Fitting an antibody to a RelE/ParE family toxin

A tryptophan sits on a strand near the end of the target chain, its broad indole ring followed directly by a proline. Around it lie other strand residues, some loops and a helix that starts with a run of alanines. The protein is a type II toxin-antitoxin system toxin of the RelE/ParE family from Actinomadura, and the sequence may cover just one domain. Every structure and binding effect described here is predicted by computation, not measured.

The target: MPRSVRWLAAAWDQLQELPTEMFKDAQRVAGGLMADPCPQDAEPDPEIPDTFIIRTKLIVLFYRLSADEIDIAGVWPDS

The starting antibody Fv: VH: EVQLVQSGAEVKKPGASVKVSCKASGYTFTGLTIHWVRQAPGQGLEWMGRINDYIGEDNYAQKFQGRVTMTRDTSISTAYMELSRLRSDDTAVYYCARDTGRYWGQGTLVTVSS VL: QSVLTQPPSVSEAPRQRVTISCSGSSSNNGITPVHWYQQLPGKAPKLLIYYNKYRPAGVSDRFSGSKSGTSASLAISGLQSEDEADYYCAAQDIFLDELVFGGGTKLTVL

Computed backbone of the complex, before any changes:
Amino acid sequence: MPRSVRWLAAAWDQLQELPTEMFKDAQRVAGGLMADPCPQDAEPDPEIPDTFIIRTKLIVLFYRLSADEIDIAGVWPDS
Amino acid sequence: EVQLVQSGAEVKKPGASVKVSCKASGYTFTGLTIHWVRQAPGQGLEWMGRINDYIGEDNYAQKFQGRVTMTRDTSISTAYMELSRLRSDDTAVYYCARDTGRYWGQGTLVTVSS
Amino acid sequence: QSVLTQPPSVSEAPRQRVTISCSGSSSNNGITPVHWYQQLPGKAPKLLIYYNKYRPAGVSDRFSGSKSGTSASLAISGLQSEDEADYYCAAQDIFLDELVFGGGTKLTVL
């Protein structure tokens, strides 16, 4: 039973401001979380529980994991 | 070219409400977030909240929850911020902003005095 | 409530370099990017730096930003009298899903 992905308000704003290739990369990462909510490249935040960080060549994406939802809390350029 | 033009200054009595408008031009208004930020005389910037009808979610700063309502009318590319039960410490310049503050309205002075 | 701390004022001579600090906790600027705004007297704020270090079009390369951990800095080189303004940092508070401004720093060019 896959979790649903939800963009929190701040992350939604950030997503809309990304250049096209970063926007596509963010959507790919977020979509992949439905099938694998803890991919190998996800790093847990050491201070904020249930919060994870994925860094690609293009973006940084922060998400919170709960029983039935994946909340995208932030996304911005990595370079 | 993107511009945000706000309604004119207002003078209100304590207990009243004020509704400030912010009209956007130069692009599609739908699906984009408008922030509201205020600044009391001699003070810093204070974020009040944001509105975006695409995600169906308002987000107001906890300090203003229950007193602020943010709305929009996409047919005229205009966003609104209404603050109720005004008190003297609500005297401030109220700004709308977009794109992480790449675009700001000119500000609307609201004065609350008895 | 989350707080971003800035010095209330800084001053420096023309043509010199100044830095303005912005300090917070891990819940507001320890993870999320910091943005910087300039506010000239009587004017609306203007975006100078977004996502820690990027300048929007039209902003001089005399302005630069950096971030390390929960501390961010705005640097202004080649100071000019027109740089006299208030400067604000801002960052997201992830727990509250709110934007938070620092208290502001008044820059005086002596």
């Amino acid at each position: 039973m896959p979790r649903s992905v939800r963009w929190l308000a701040a992350a939604w704003d950030q997503l809309q401001e990304l250049p096209t290739e970063m926007f596509k990369d963010a959507q790919r990462v977020a979509g992949g979380l439905m099938a694998d909510p803890c991919p190998q490249d996800a790093e847990p935040d050491p201070e904020i529980p249930d919060t994870f960080i994925i860094r690609t060549k293009l973006i940084v994406l922060f998400y919170r994991l709960s029983a039935d939802e994946i909340d995208i809390a932030g996304v911005w350029p990595d370079s | 070219e993107v511009q945000l033009v706000q309604s004119g200054a207002e003078v209100k009595k304590p207990g009243a409400s004020v509704k400030v408008s912010c009209k956007a031009s130069g692009y599609t208004f739908t699906g984009l977030t408008i922030h509201w930020v205020r600044q009391a005389p001699g003070q810093g910037l204070e974020w009040m909240g944001r509105i975006n009808d695409y995600i169906g979610e308002d987000n107001y700063a906890q300090k203003f929850q229950g007193r602020v309502t943010m709305t929009r009318d996409t047919s005229i590319s205009t966003a609104y911020m209404e603050l109720s039960r005004l008190r003297s410490d609500d005297t401030a310049v109220y700004y709308c902003a977009r794109d992480t503050g790449r675009y700001w309205g000119q500000g609307t002075l609201v004065t609350v005095s008895s | 409530q989350s707080v971003l701390t800035q010095p209330p004022s800084v001053s420096e001579a023309p043509r010199q370099r100044v830095t303005i600090s912005c300090s917070g906790s891990s819940s507001n600027n320890g993870i999320t990017p910091v943005h910087w705004y300039q506010q000239l007297p009587g004017k609306a704020p203007k975006l100078l730096i977004y996502y820690n270090k990027y300048r929007p079009a039209g902003v001089s390369d005399r302005f630069s930003g950096s971030k390390s951990g929960t501390s961010a800095s705005l640097a202004i080189s080649g100071l000019q009298s027109e740089d006299e303004a208030d400067y604000y940092c801002a960052a997201q508070d992830i727990f509250l899903d709110e934007l938070v401004f620092g208290g502001g720093t008044k820059l005086t060019v002596l």

Antibody residues are marked HC for the heavy chain or LC for the light chain, and numbering is sequential along each chain. Unmarked residues belong to the target. Each mutant is built on the best design so far. That is initially the starting Fv, which the modelling cannot place on the target with any confidence.

1. The first mutant is HC I55->D / HC D99->K / LC Y54->N / LC Q92->F, in CDRs H2, H3, L2 and L3. None of the old residues has a known partner. Compared with the starting design, it shows a predicted loss of affinity. Its own placement is also uncertain, so no contact explains the loss, and we drop it.

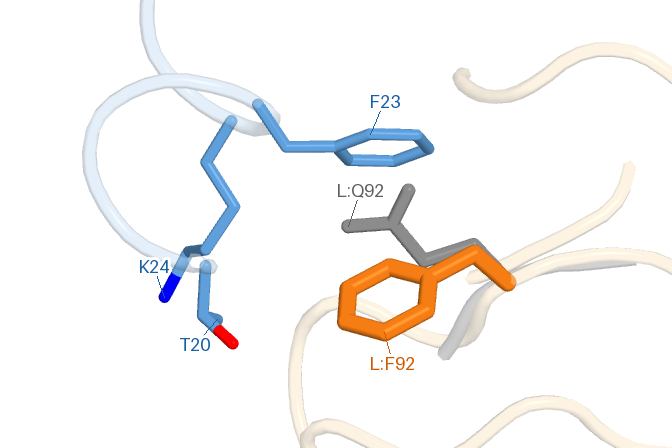
LC Q92->F near T20, F23 and K24, with the old binder overlaid on the new pose, the old side chain in gray, the new one in orange and target residues in blue. These views use one predicted model apiece and draw its polar contacts as dashes; the text counts only contacts that most of the models share.

2. Next comes HC G31->N / HC R50->N / LC Y51->R / LC Y54->K, covering H1, H2 and two L2 tyrosines whose contacts are unknown. Against the starting design, the prediction is weaker. Two aromatic rings become positive side chains, but without a reliable pose we cannot blame them or either HC substitution.

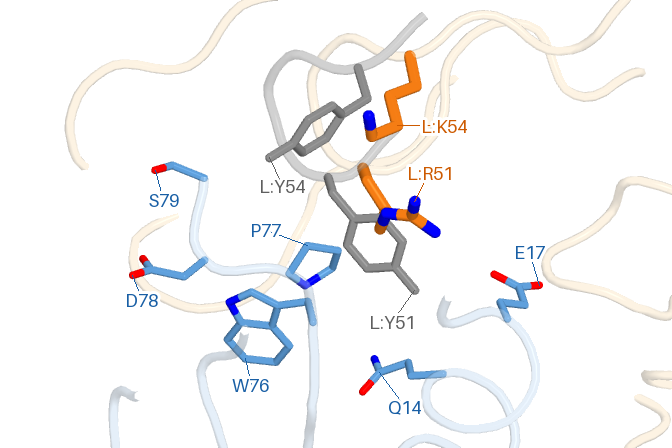
LC Y51->R / LC Y54->K with Q14, E17, W76 and P77.

3. HC I55->S swaps a greasy H2 side chain with no assigned contacts for a small hydroxyl. In the modelled complex, this is an affinity-reducing change. The binding geometry remains unresolved, and so does the cause.

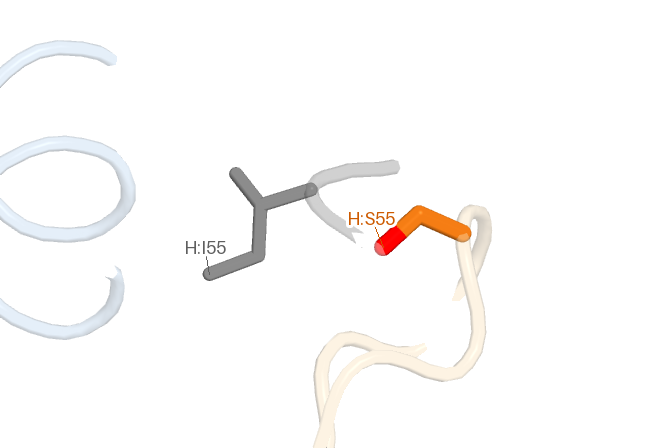
HC I55->S with the old binder overlaid on the new pose and no target residue close enough to draw.

4. Let's talk about LC Q92->E, which turns an L3 amide of unknown role into an acid of nearly the same shape. It is predicted to hurt binding. The added charge is a natural suspect, but no trustworthy structure backs that up.

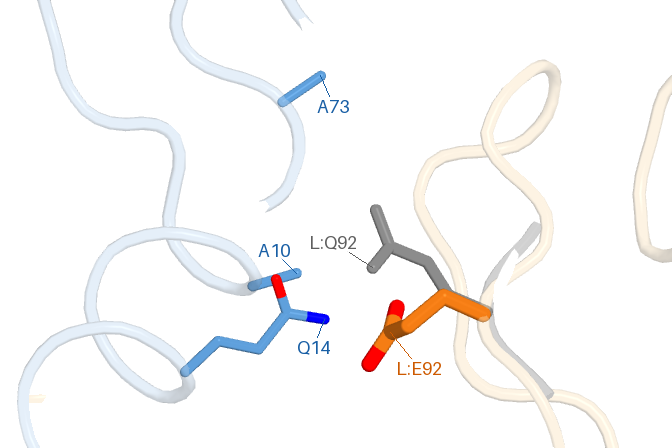
LC Q92->E with A10, Q14 and A73.

5. LC F95->Y adds a hydroxyl to an L3 ring whose neighbors on the target are undetermined. Compared with the starting design, it shows essentially no change in predicted affinity. The antibody still has no settled position, and we keep the phenylalanine.

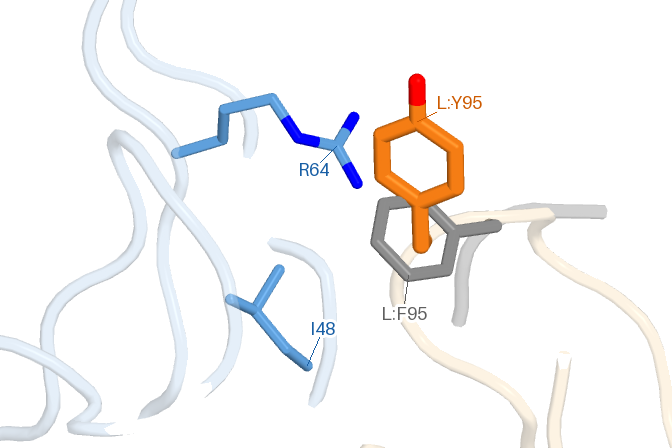
LC F95->Y with I48 and R64.

6. LC Y54->D replaces an L2 tyrosine, again without known partners, with a short acid. Set against the starting design, it computes as weaker. Either the lost ring or the new charge could matter, and the uncertain pose cannot separate them.

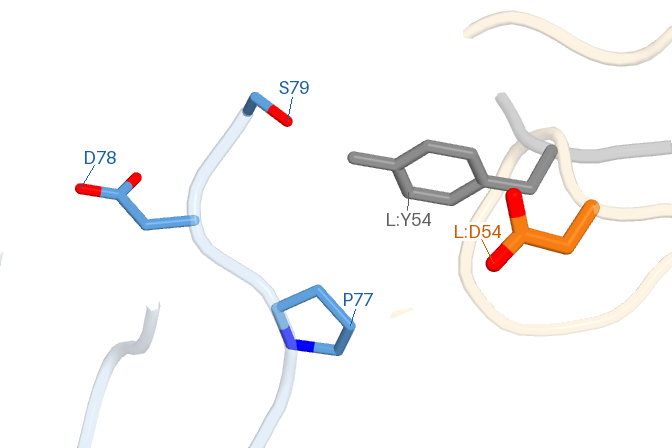
LC Y54->D with P77, D78 and S79.

7. HC Y54->K / LC P33->L / LC Y51->F / LC D97->L alters H2 and all three LC loops, at positions we cannot yet map onto the target. The variant is predicted to be affinity-reducing. It has no dependable pose either, so the loss belongs to the group as a whole.

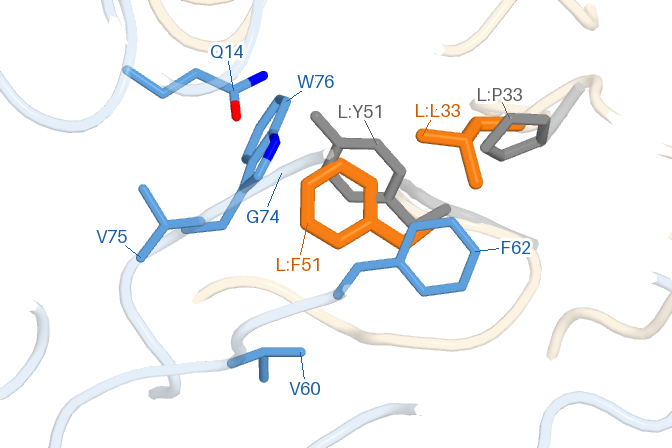
LC Y51->F / LC P33->L with Q14, F62 and W76, the old binder overlaid on the new pose.

8. Consider HC N52->K, which puts a long, positive side chain in place of a compact H2 amide with no established contacts. It hurts predicted binding. The model offers no firm placement to say why, and the starting Fv remains the best design so far.

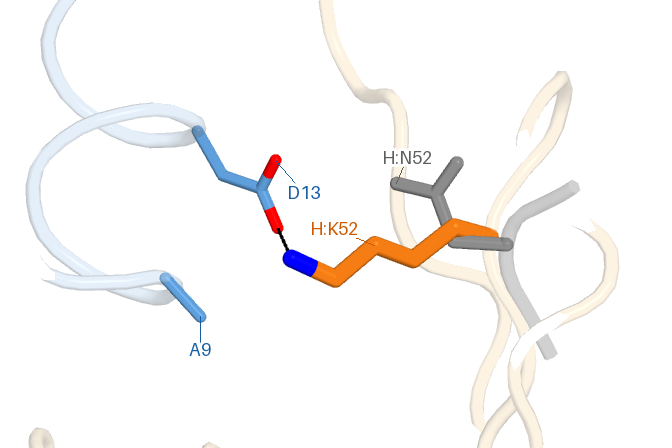
HC N52->K with A9 and D13, the old binder overlaid on the new pose.

9. HC L32->Y / LC Y54->K / LC I94->L / LC D97->Q changes H1, L2 and two L3 positions, all without defined contacts. Compared with the starting design, this binder shows a large gain in predicted affinity, and all four substitutions carry forward. We now have an interface to read. LC L94 nestles against F62 and W76, and LC K54 rests on P77, while HC Y32 makes no consistent contact. LC Q97 lies against L8 and A10 and hydrogen bonds to the backbone of A9, A10 and A73. An amide can both donate and accept hydrogen bonds, and glutamine reaches farther than aspartate, which plausibly suits this stretch of backbone. Still, no substitution is isolated here, and LC Y54->K was also part of the weaker mutant 2.

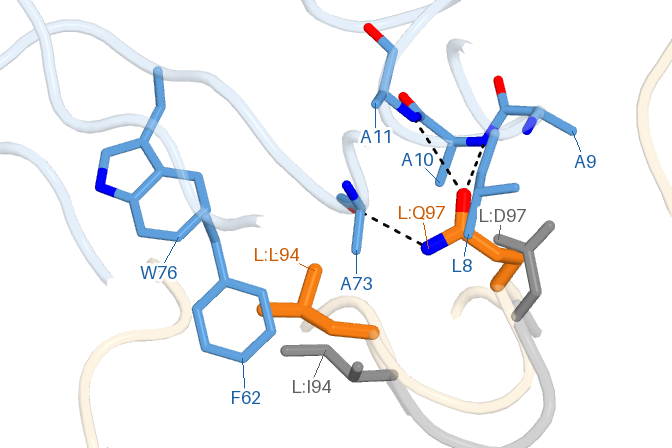
LC D97->Q / LC I94->L with L8, A9, A10, F62, A73 and W76.

10. LC I31->D acts on an L1 isoleucine that sits against I53, F62 and W76. Versus the best design so far, the prediction is weaker. The aspartate forms a salt bridge with R55 but gives up the hydrophobic contacts, and LC K54 leaves P77. HC N52 gains a hydrogen bond to D13, and HC Y54 meets L8 and A9. These additions apparently cannot repay the loss of nonpolar cover on the aromatic patch, so the isoleucine stays.

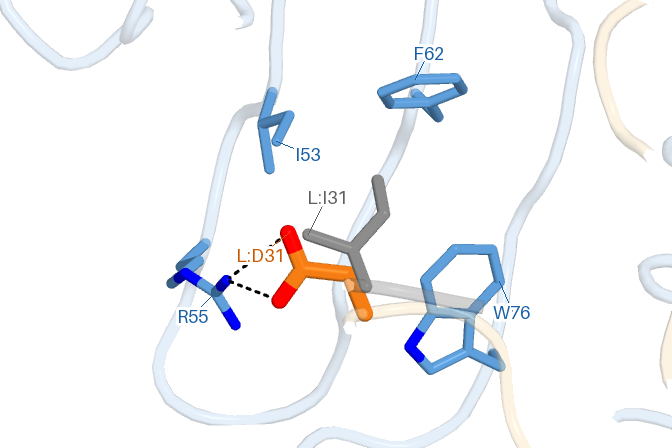
LC I31->D with I53, R55, F62 and W76.

11. HC D99->S replaces an H3 aspartate that lies close to the target's E17, acid beside acid. In the modelled complex, this is an affinity-enhancing change, and we carry it forward. The serine only brushes E17, so the benefit probably comes from removing repulsion. A substitution can help without making a new bond.

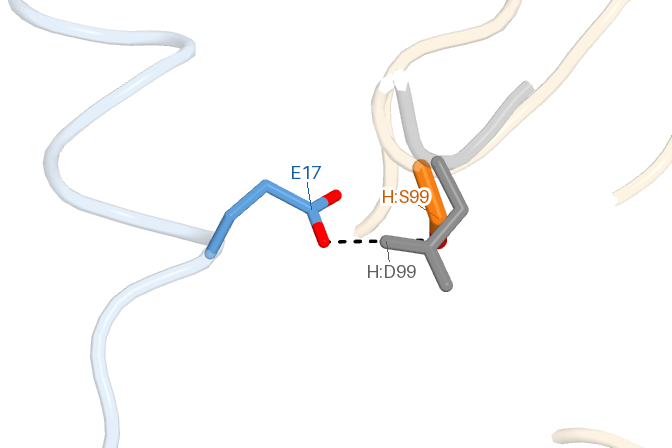
HC D99->S with E17.

12. Now for LC F95->I, at an L3 ring that just grazes R64. It is predicted to help binding and joins the best design so far. The isoleucine makes only light contact with I48 and R64, which explains little. The clearer changes are in H2, where HC D53 now leans on W12, and HC Y54 meets L8 and hydrogen bonds to the A9 backbone. Perhaps the smaller side chain lets the whole Fv seat differently, something the similarly sized tyrosine of mutant 5 would not offer.

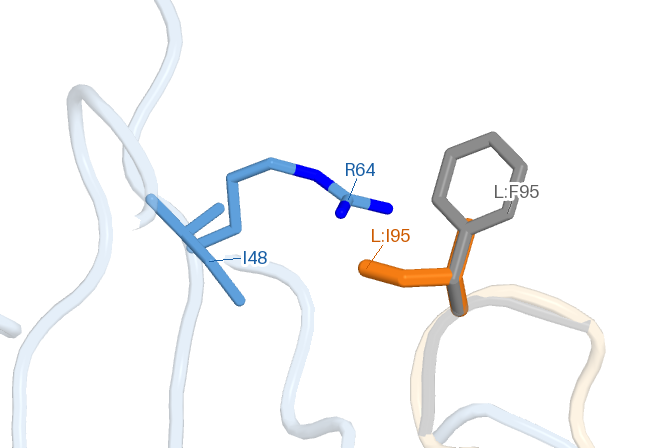
LC F95->I with I48 and R64.

13. LC S27->T / LC I31->N / LC K53->Y / LC K54->L reworks L1 and L2. Beforehand, LC I31 presses on F62 and W76, while LC S27 skims E47 and I48, LC K53 skims S79, and LC K54 skims P77 and S79. Compared with the best design so far, the mutant shows a large loss of predicted affinity. LC N31 keeps W76 and adds a backbone hydrogen bond to it, but loses F62. LC Y53 settles against S79, and LC T27 and LC L54 remain peripheral. HC S99 and LC Q92 gain contact with E17 and A10 respectively, but the H2 contacts from mutant 12 disappear. A polar residue at LC 31 is a likely contributor, as in mutant 10, though any of the four may share the blame.

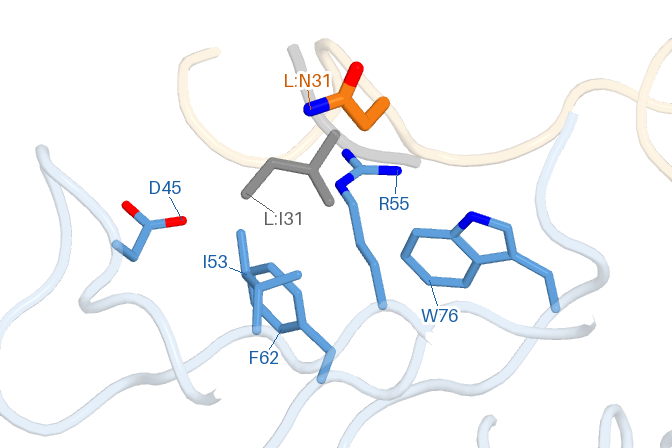
LC I31->N with I53, F62 and W76.

14. LC I31->A trims the side chain touching F62 and W76 to a methyl group. Against the best design so far, it is modelled as weaker. Alanine scarcely reaches W76 and misses F62. LC L94 gains a backbone hydrogen bond to R64, but HC R50, HC D53 and HC Y54 lose contact with A9, W12 and L8 respectively. Being nonpolar seems insufficient here, and the position probably needs bulk too.

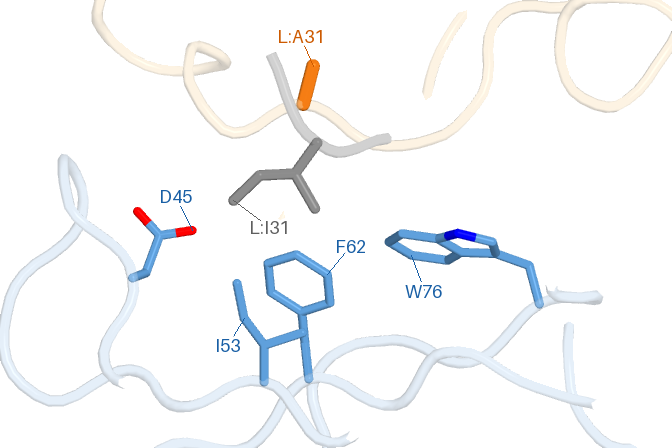
LC I31->A with I53, F62 and W76.

15. The next mutant is HC N59->S / LC S27->I / LC I31->L / LC I95->L. Of the old residues, LC I31 lies firmly on F62 and W76, while HC N59 brushes A9, LC S27 brushes E47 and I48, and LC I95 brushes I48 and R64. The combination is predicted to be affinity-reducing and is set aside. LC L31 covers I53, F62 and W76, and LC L95 sits against I48, but HC S59 and LC I27 have no lasting partners. HC S99 meets E17 and LC Q92 meets A10. Meanwhile, HC N52 and HC D53 come off W12, and HC Y54 loses its bond to A9. That weakened H2 grip may explain the result, but we cannot trace it to one substitution.

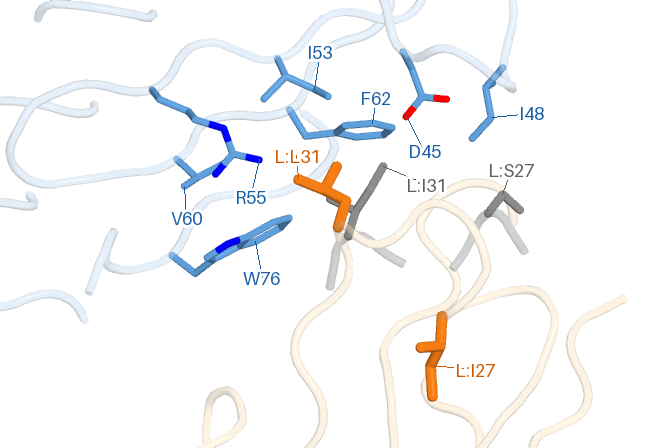
LC I31->L / LC S27->I with I48, I53, F62 and W76.

16. Take HC T100->L, at an H3 threonine that hydrogen bonds to E17. It leaves predicted binding about the same. The leucine finds no regular partner, which suggests the hydrogen bond is worth little, perhaps because water can take its place. We keep the threonine.

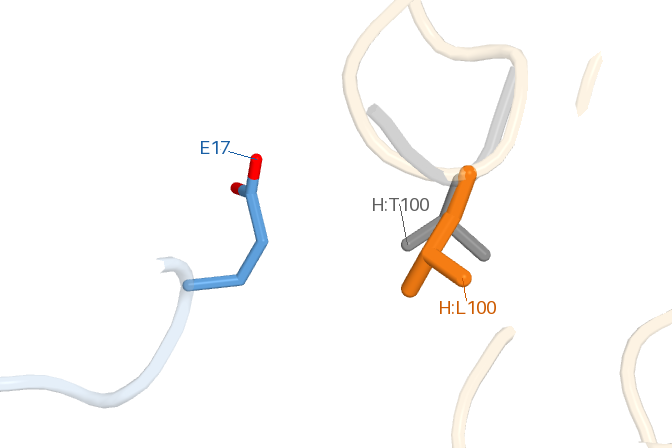
HC T100->L with E17.

17. LC N29->H changes an L1 residue that has no stable contact with the target. Compared with the best design so far, the binder shows no real change in predicted affinity. The histidine stays out of the interface too. Nearby LC S27 gains a hydrogen bond to E47, with no evident benefit, and the substitution is not kept.

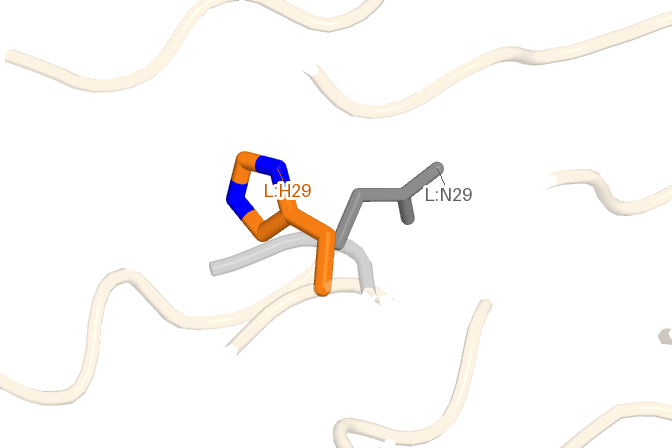
LC N29->H, with no target residue close enough to draw.

The best design overall is mutant 12, which carries HC L32->Y / HC D99->S / LC Y54->K / LC I94->L / LC F95->I / LC D97->Q. It is predicted to bind far better than the start, and its interface is modelled with confidence.

The final sequence: VH: EVQLVQSGAEVKKPGASVKVSCKASGYTFTGYTIHWVRQAPGQGLEWMGRINDYIGEDNYAQKFQGRVTMTRDTSISTAYMELSRLRSDDTAVYYCARSTGRYWGQGTLVTVSS VL: QSVLTQPPSVSEAPRQRVTISCSGSSSNNGITPVHWYQQLPGKAPKLLIYYNKKRPAGVSDRFSGSKSGTSASLAISGLQSEDEADYYCAAQDLILQELVFGGGTKLTVL

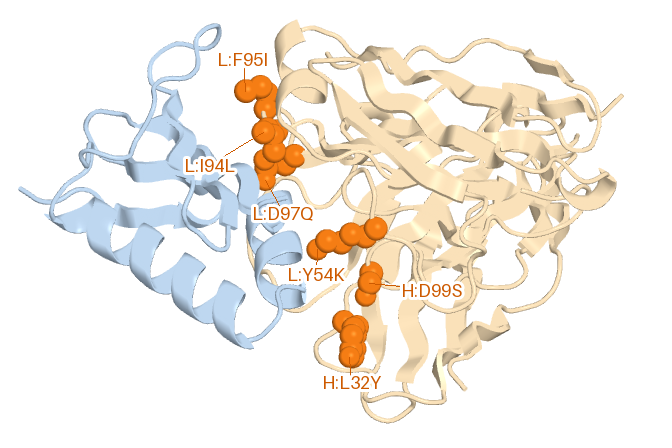
The whole final complex, with the target in pale blue, the binder in pale orange and side chains that differ from the start as orange spheres.

So what does this target want? The predictions favor nonpolar cover for F62 and W76. LC I31 and LC L94 reach both, LC P33 adds to W76, and the ring of LC Y51 spans W76 and P77. The evidence is clearest at LC 31, where isoleucine beats both a tiny side chain and an acid that makes a salt bridge.

At the start of the helix, the predictions favor polar groups that can bond to backbone. LC Q97 bonds to A9, A10, A11 and A73, and HC Y54 bonds to W7 and A9 while lying against L8, A9 and W12. HC N52 and HC D53 also flank W12, HC R50 rests on A9 and A10, and HC T33 hydrogen bonds to D13. Most of these roles are read from the model and were not tested singly.

Beside E17, the predictions favor a small, neutral residue at HC 99, while the hydrogen bond from HC T100 looks optional. At LC 95, they prefer isoleucine to phenylalanine. The things to avoid are an acid next to E17, a small or polar side chain at LC 31, and changes that pull H2 away from the helix.